Mutating a minibinder against 2-hydroxychromene-2-carboxylate isomerase

A surface that mixes nonpolar patches with charged side chains poses a double problem: a binder must cover the greasy parts while compensating any polar group it takes out of water. Here that surface belongs to a bacterial 2-hydroxychromene-2-carboxylate isomerase, and the binder has 77 residues. The structures and outcomes below are all predictions from modelling, untested at the bench.

Target sequence: MLKLEFWFEFASPYSYLAAVRIGDLGRAAGVEVVWRPFILGPIFADRGWTTSPFNLYPDKGQYMWRDVEREAEHQGVPFERPSIFPVRSVLAARVALLGVEEGFVEGFAREAFRAHFVRDEDLGSEEVIDSTLAAIGLEGSTVRARACGPAMKDKLRESVDRARSLGIFGAPSFVVGRELFWGNDRLERAIEFALSQRDVSG

Starting binder: MLTREEAKKIFFEALDELGLGFFVQIEFDDSGELDLYVAPEERERLKEALSEIYEEAESEEEAKRRARELFEAFRRR

Backbone model:
């Protein structure tokens, strides 16, 4: 099966826009979407950044929020600018990583993104995470506890270190083999690239 | 002497007050050990410093003051 790695950050509005559509697009194209939860904040901190570029440069931030709104309208999906930006995302990412192993990552990620970018809920809150898990039919606090338990202890750190090694500098990012595509507007290009590799991989 | 939950709350408050909550994300694992996502070269230094605060502080106010000082030094880098 042709594979496309989807590296996403729950604090990223463009990751939300990609997450809403990438599952259906991958299935329609015959490309397996490999969901790769990570957190972008530590990667920004590597460069000495202790605020978002969009908060540091107000004109770019204003442009980004308007651009996200336009793109959400174009895609026909709901979007509300969150009151907390960027949100603390480690807890959601840990749960999503358990979801990769247990088969609920797509459902959880879509619901968590909706909680944040449609309902303005704080993904740093255990209550919000538990409600999000409950909305997809899981026992919230029990699943959250496993995601933070010894079996999962190193997984998010390993994911962030892997993102570093791949040269990921933003979210969403799409990885096909050694090729990196960055941005929601590169999703279809990444799928096209994955399909072009069918003839080579054989 | 702080509990794990008290320390976590205080460290989160210090980070949030400094605007660092997205950039310096911390957790306690089930064994009570601090887990950090900063770059590897800073990971052990920050872990040790935070552990010292957690183990030594005699009050929540002392712990928060020391945590803020530590995180402010990190921000200045």

The starting binder has no reliably modelled pose. Each candidate is made by mutating the running best and is compared with it.

1. Together, p.Phe22Asn and p.Tyr37Arg are predicted to diminish binding, so the starting binder remains the running best. Aromatic residues in a loop and the second strand become polar, but neither design docks convincingly, leaving no contacts to explain the difference.

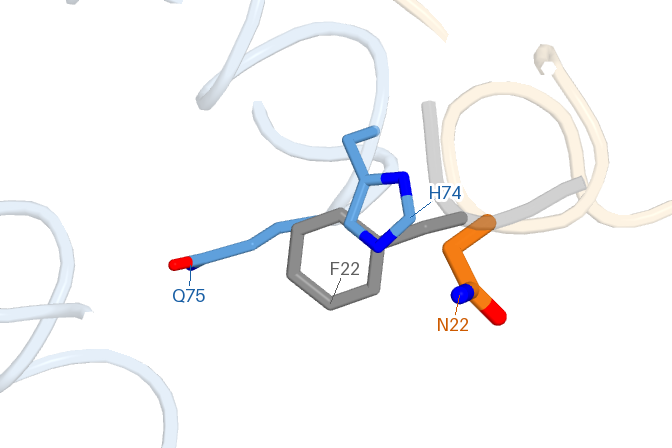
The p.Phe22Asn site near target His74 and Gln75, with the old binder laid onto the new pose, the old side chain gray, the new one orange and target residues blue. Dashes in these pictures mark polar contacts in a single prediction; the text counts only contacts that most of the models share.

2. The mutation p.Pro40Lys, in the second helix, is predicted to boost binding greatly and is carried forward. A credible pose now emerges, with binder Lys40 against target Arg164 and its backbone hydrogen-bonded to target Asp46. Proline has no amide hydrogen to donate and restricts the backbone, so its removal may matter more than lysine's charge.

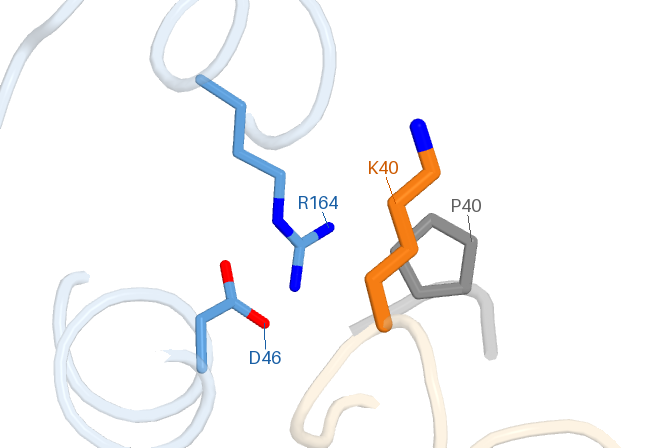
The p.Pro40Lys site with target Asp46 and Arg164, the old binder laid onto the new pose.

3. Combining p.Phe28Val with p.Arg75Leu is predicted to diminish binding sharply, and both are dropped. In the running best, Phe28 of the first strand only grazes target Arg94, while Arg75 of the third helix rests on target Thr50. The candidate loses its well-defined pose, which such modest contacts hardly explain.

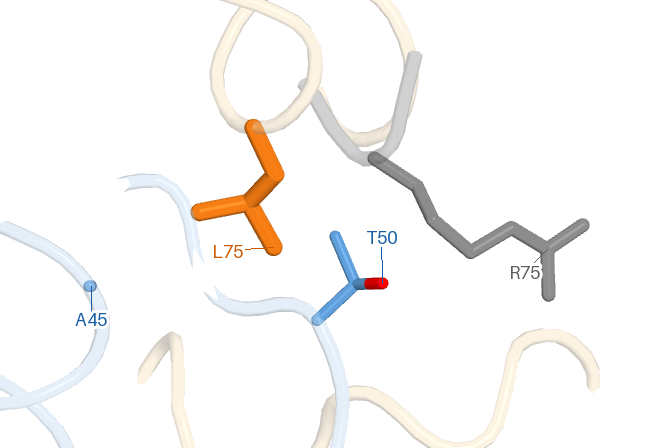
The p.Arg75Leu site with target Ala45 and Thr50.

4. The loop mutations p.Leu20Asn and p.Ala39Gly are predicted to diminish binding severely and are set aside. Binder Leu20 lies against target Thr50, and binder Ala39 against target Ala45; after the change, no pose is dependable. Both mutations remove nonpolar surface and glycine adds flexibility, so either could be responsible.

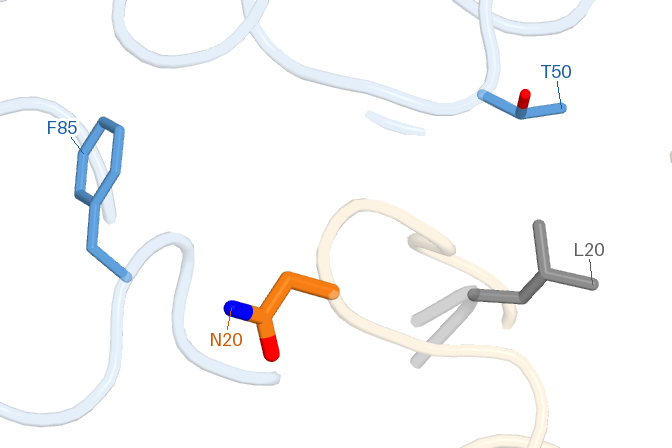
The p.Leu20Asn site with target Thr50 and Phe85, the candidate laid onto the earlier pose.

5. With p.Phe22Ser and p.Phe23Met, the prediction is for greatly diminished binding, and the running best stands. In this binder loop, Phe22 nestles among target Glu9, Ala11, Leu40, Gly41, Phe44 and Pro86, while Phe23 covers target Gly41, Phe44, Trp49, Thr50 and Thr51. The candidate cannot be placed reliably. Serine seems a poor filler for a largely nonpolar pocket, though its effect cannot be separated from methionine's.

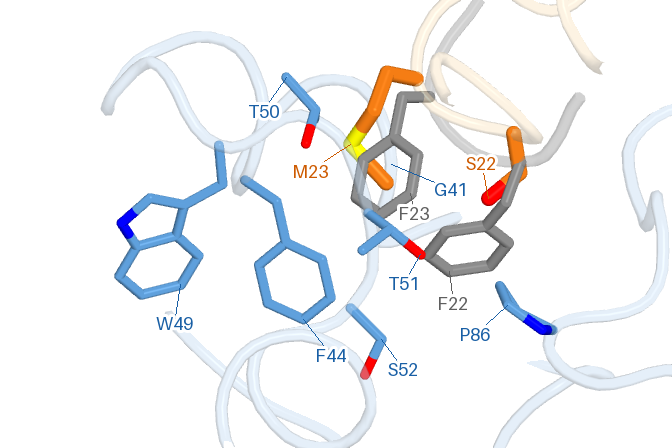
The p.Phe22Ser and p.Phe23Met sites with target Gly41, Phe44, Trp49 to Ser52 and Pro86.

6. Introducing p.Phe12Asp and p.Glu58Ser is predicted to boost binding, giving a new running best. In the first helix, Phe12 simply leans on target Arg88; Asp12 keeps that contact and adds a salt bridge and a backbone hydrogen bond. Binder loop position 58 makes no lasting target contact either way. Charge pairing is the likelier explanation, despite lost salt bridges from binder Lys8 to target Glu126 and binder Asp35 to target Arg94.

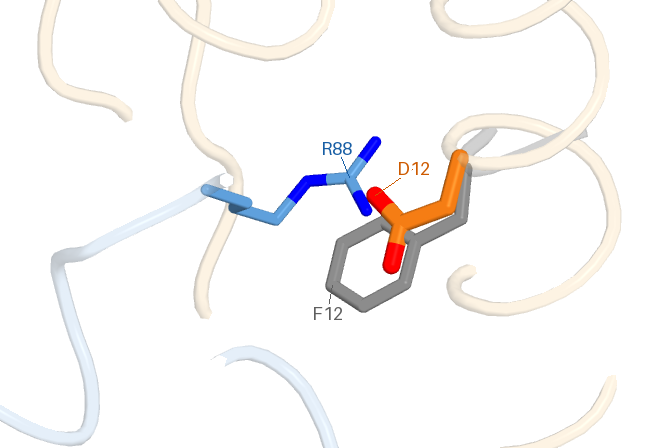
The p.Phe12Asp site with target Arg88.

7. The pair p.Tyr37Ile and p.Arg43Lys is predicted to diminish binding and is not kept. Binder Tyr37 packs against target Ile39, Val90, Leu156 and Arg157 and hydrogen-bonds to target Arg94. Isoleucine retains target Leu156 and Arg157 and reaches Pro42 and Val160, but cannot supply that bond. In the second helix, Lys43 loses arginine's packing on target Arg157 while keeping a like charge nearby. Binder Gln25 also lets go of target Arg88, Ser89 and Val90, so the cost may be distributed.

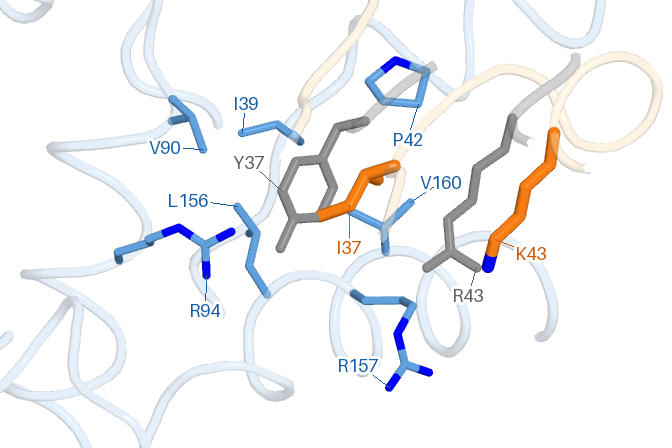
The p.Tyr37Ile and p.Arg43Lys sites with target Ile39, Pro42, Val90, Arg94, Leu156, Arg157 and Val160.

8. Making p.Phe23Trp alongside p.Asp35Glu is predicted to diminish binding, leaving the running best unchanged. Tryptophan extends phenylalanine's footprint to target Ala45, Ser52 and Pro86 and hydrogen-bonds to the backbone of target Trp49. On the second strand, however, Glu35 merely brushes target Arg157, where Asp35 forms a salt bridge, and binder Leu36 loses its backbone bond to that arginine. These losses may outweigh the extra coverage, or the larger ring may itself fit poorly.

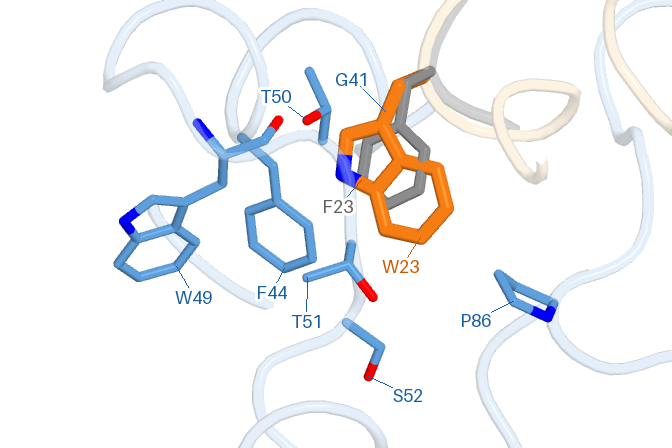
The p.Phe23Trp site with target Gly41, Phe44, Trp49 to Ser52 and Pro86.

9. On its own, p.Phe74Trp is predicted to diminish binding substantially and is discarded. Phe74, in the third helix, scarcely reaches target Ala45 and Thr50, whereas tryptophan presses on both. Binder Leu36 and Val38 lose their backbone bonds to target Arg157 and Arg164, while binder Tyr37 and Ala39 gain bonds to target Arg164 and Asp46. The added bulk seems to shift this segment into a less favorable fit.

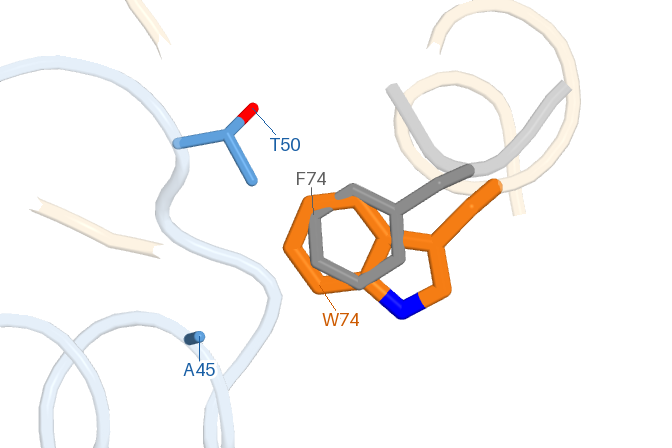
The p.Phe74Trp site with target Ala45 and Thr50.

10. Binding is predicted to diminish markedly with p.Ala39Pro, which goes no further. Either residue contacts target Ala45, but the salt bridge from binder Glu27 to target Arg94 disappears, binder Tyr37 leaves target Arg157, and binder Arg43 approaches the like-charged target Arg164. Proline's constrained backbone may distort this loop.

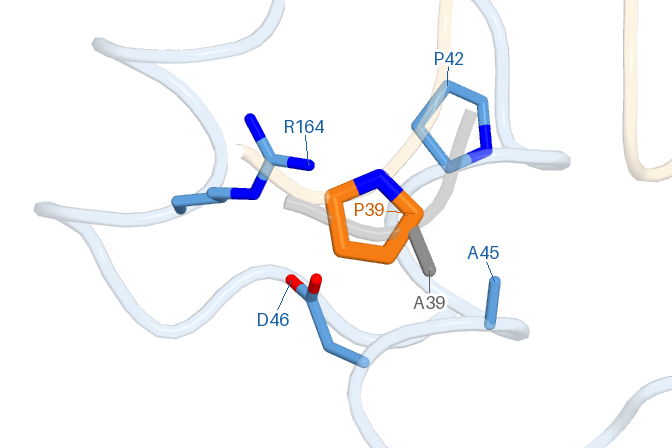
The p.Ala39Pro site with target Pro42, Ala45, Asp46 and Arg164.

11. The neighboring mutation p.Val38Thr is predicted to boost binding and joins the running best. Valine and threonine have similar shapes, and both make a backbone hydrogen bond to target Arg164. Elsewhere, binder Phe23 loses contact with target Gly41, and binder Glu27 its packing on target Val90. The contacts do not account for the gain.

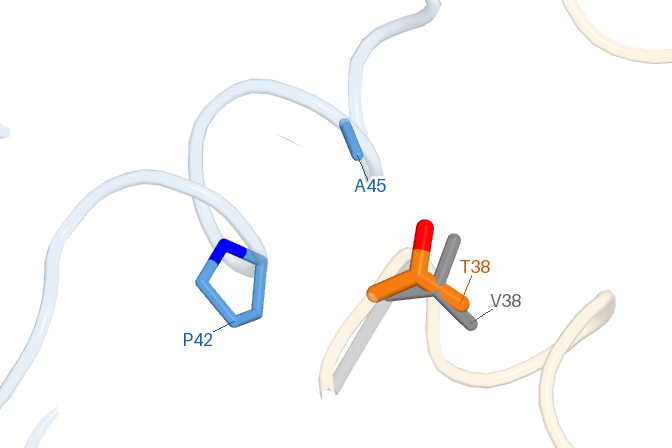
The p.Val38Thr site with target Pro42 and Ala45.

12. Next, p.Asp12Leu is predicted to diminish binding, so aspartate stays. Leucine still lies against target Arg88 but cannot form the salt bridge. Other polar contacts shuffle too, yet this single mutation supports the inference from candidate 6 that position 12 benefits from a negative charge.

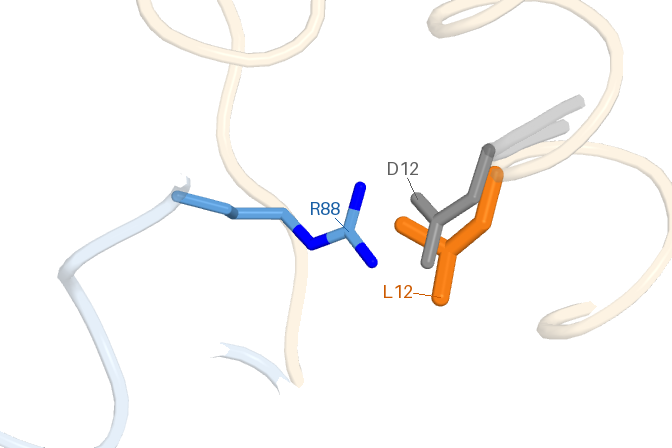
The p.Asp12Leu site with target Arg88.

13. Shortening a side chain with p.Arg75Ala is predicted to leave binding essentially unchanged, and the running best is retained. Arginine's packing on target Thr50 dwindles to a glancing touch, while binder Glu27 settles against target Val90 and Arg94. The long side chain appears dispensable, so losing it is unlikely by itself to explain candidate 3.

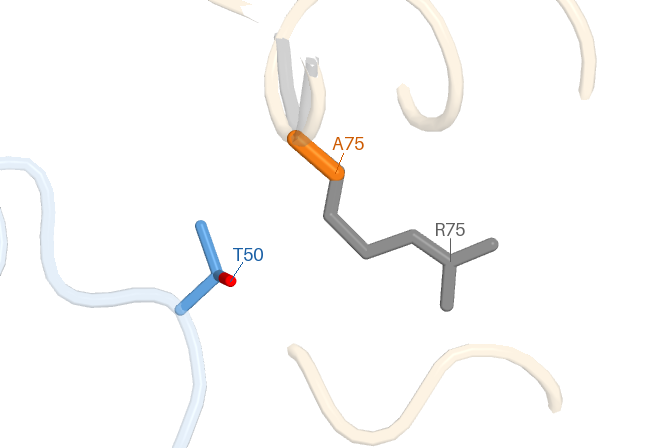
The p.Arg75Ala site with target Thr50.

14. Paired, p.Phe23Val and p.Phe28Ile are predicted to boost binding, and both are adopted. Valine gives up target Phe44, Trp49 and Thr51, keeps Thr50 and picks up Gly41 and Ala45. Binder position 28 has no persistent target contact before or after. Binder Asp12 regains a backbone bond to target Arg88, and binder Glu27 packs on target Val90 and Arg94. A compact residue at 23 may seat the binder better, although Ile28 could contribute through the fold.

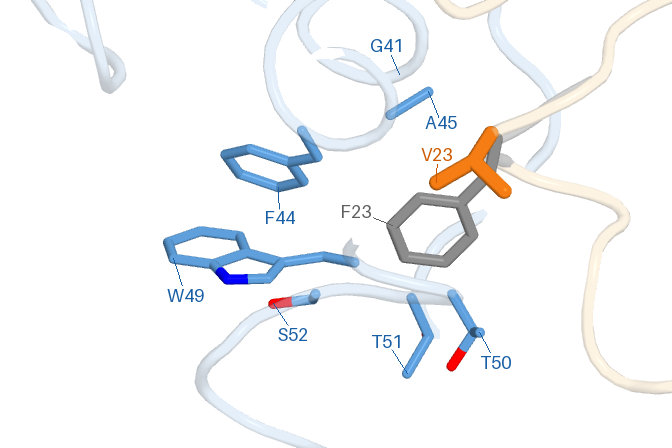
The p.Phe23Val site with target Gly41, Phe44, Ala45 and Trp49 to Ser52.

15. The combination of p.Leu15Gln and p.Val23Pro is predicted to diminish binding and is left behind. Position 15, in the first helix, only skims target Arg88 with either side chain. Proline keeps target Thr50 but loses valine's contacts with target Gly41 and Ala45, and binder Arg75 slips off target Thr50. A reshaped loop is plausible, though glutamine's share is unknown.

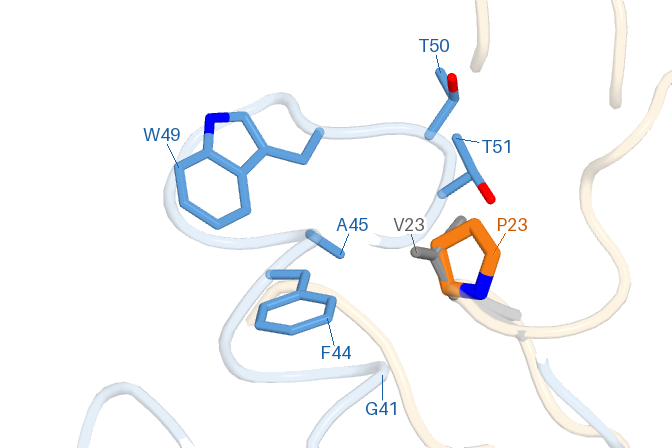
The p.Val23Pro site with target Gly41, Phe44, Ala45 and Trp49 to Thr51.

16. For p.Phe22Val, the prediction is diminished binding, and phenylalanine is kept. The ring's contacts with target Glu9, Ala11, Leu40, Gly41 and Phe44 vanish, leaving valine against just target Thr51 and Pro86. Valine is also nonpolar, so the pocket probably needs size as well, consistent with the asparagine and serine candidates.

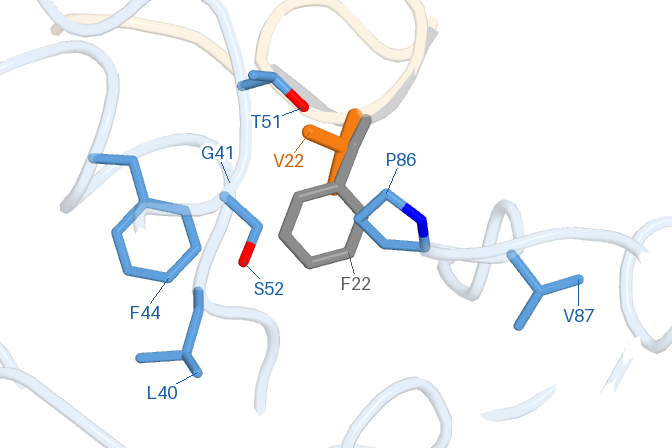
The p.Phe22Val site with target Leu40, Gly41, Phe44, Thr51, Ser52, Pro86 and Val87.

The best design overall is candidate 14, carrying p.Phe12Asp, p.Phe23Val, p.Phe28Ile, p.Val38Thr, p.Pro40Lys and p.Glu58Ser. It has a confidently modelled interface and is predicted to bind far better than the start.

Final binder: MLTREEAKKIFDEALDELGLGFVVQIEIDDSGELDLYTAKEERERLKEALSEIYEEASSEEEAKRRARELFEAFRRR

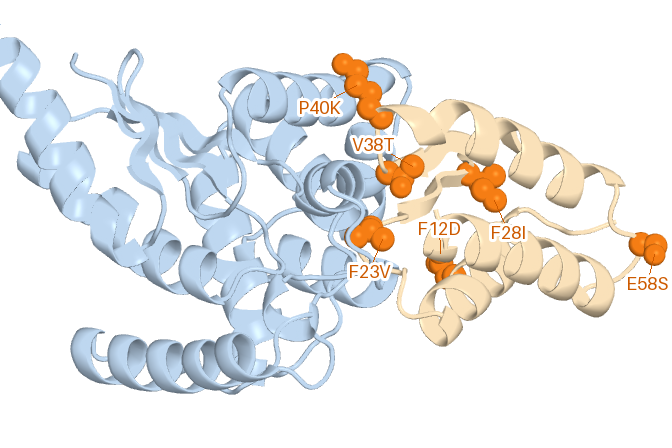
The whole final complex, with the target pale blue, the binder pale orange and side chains that differ from the start as orange spheres.

The predictions favor nonpolar anchors accompanied by acidic residues. Binder position 22 wants a large aromatic in the pocket by target Leu40, Phe44 and Pro86, with leucine at 20 and compact valine at 23 covering target Thr50. Binder Tyr37 offers both packing and a hydrogen bond to target Arg94, and binder Gln25 bonds to the backbone of target Ser89 and Val90. Among the acids, binder Asp12 and Asp16 meet target Arg88, Glu27 meets target Arg94, Glu33 meets target Lys153, and Asp35 meets target Arg157; only position 12 is tested alone.

The models also favor a binder backbone able to hydrogen-bond from positions 36, 38 and 40 to target Arg157, Arg164 and Asp46, with threonine at 38 and alanine at 39. They disfavor proline at 39 or 40, tryptophan at 74, a small residue at 22 and loss of the charge at 12. Added contact alone is no guarantee of better predicted binding when the surrounding polar contacts shift.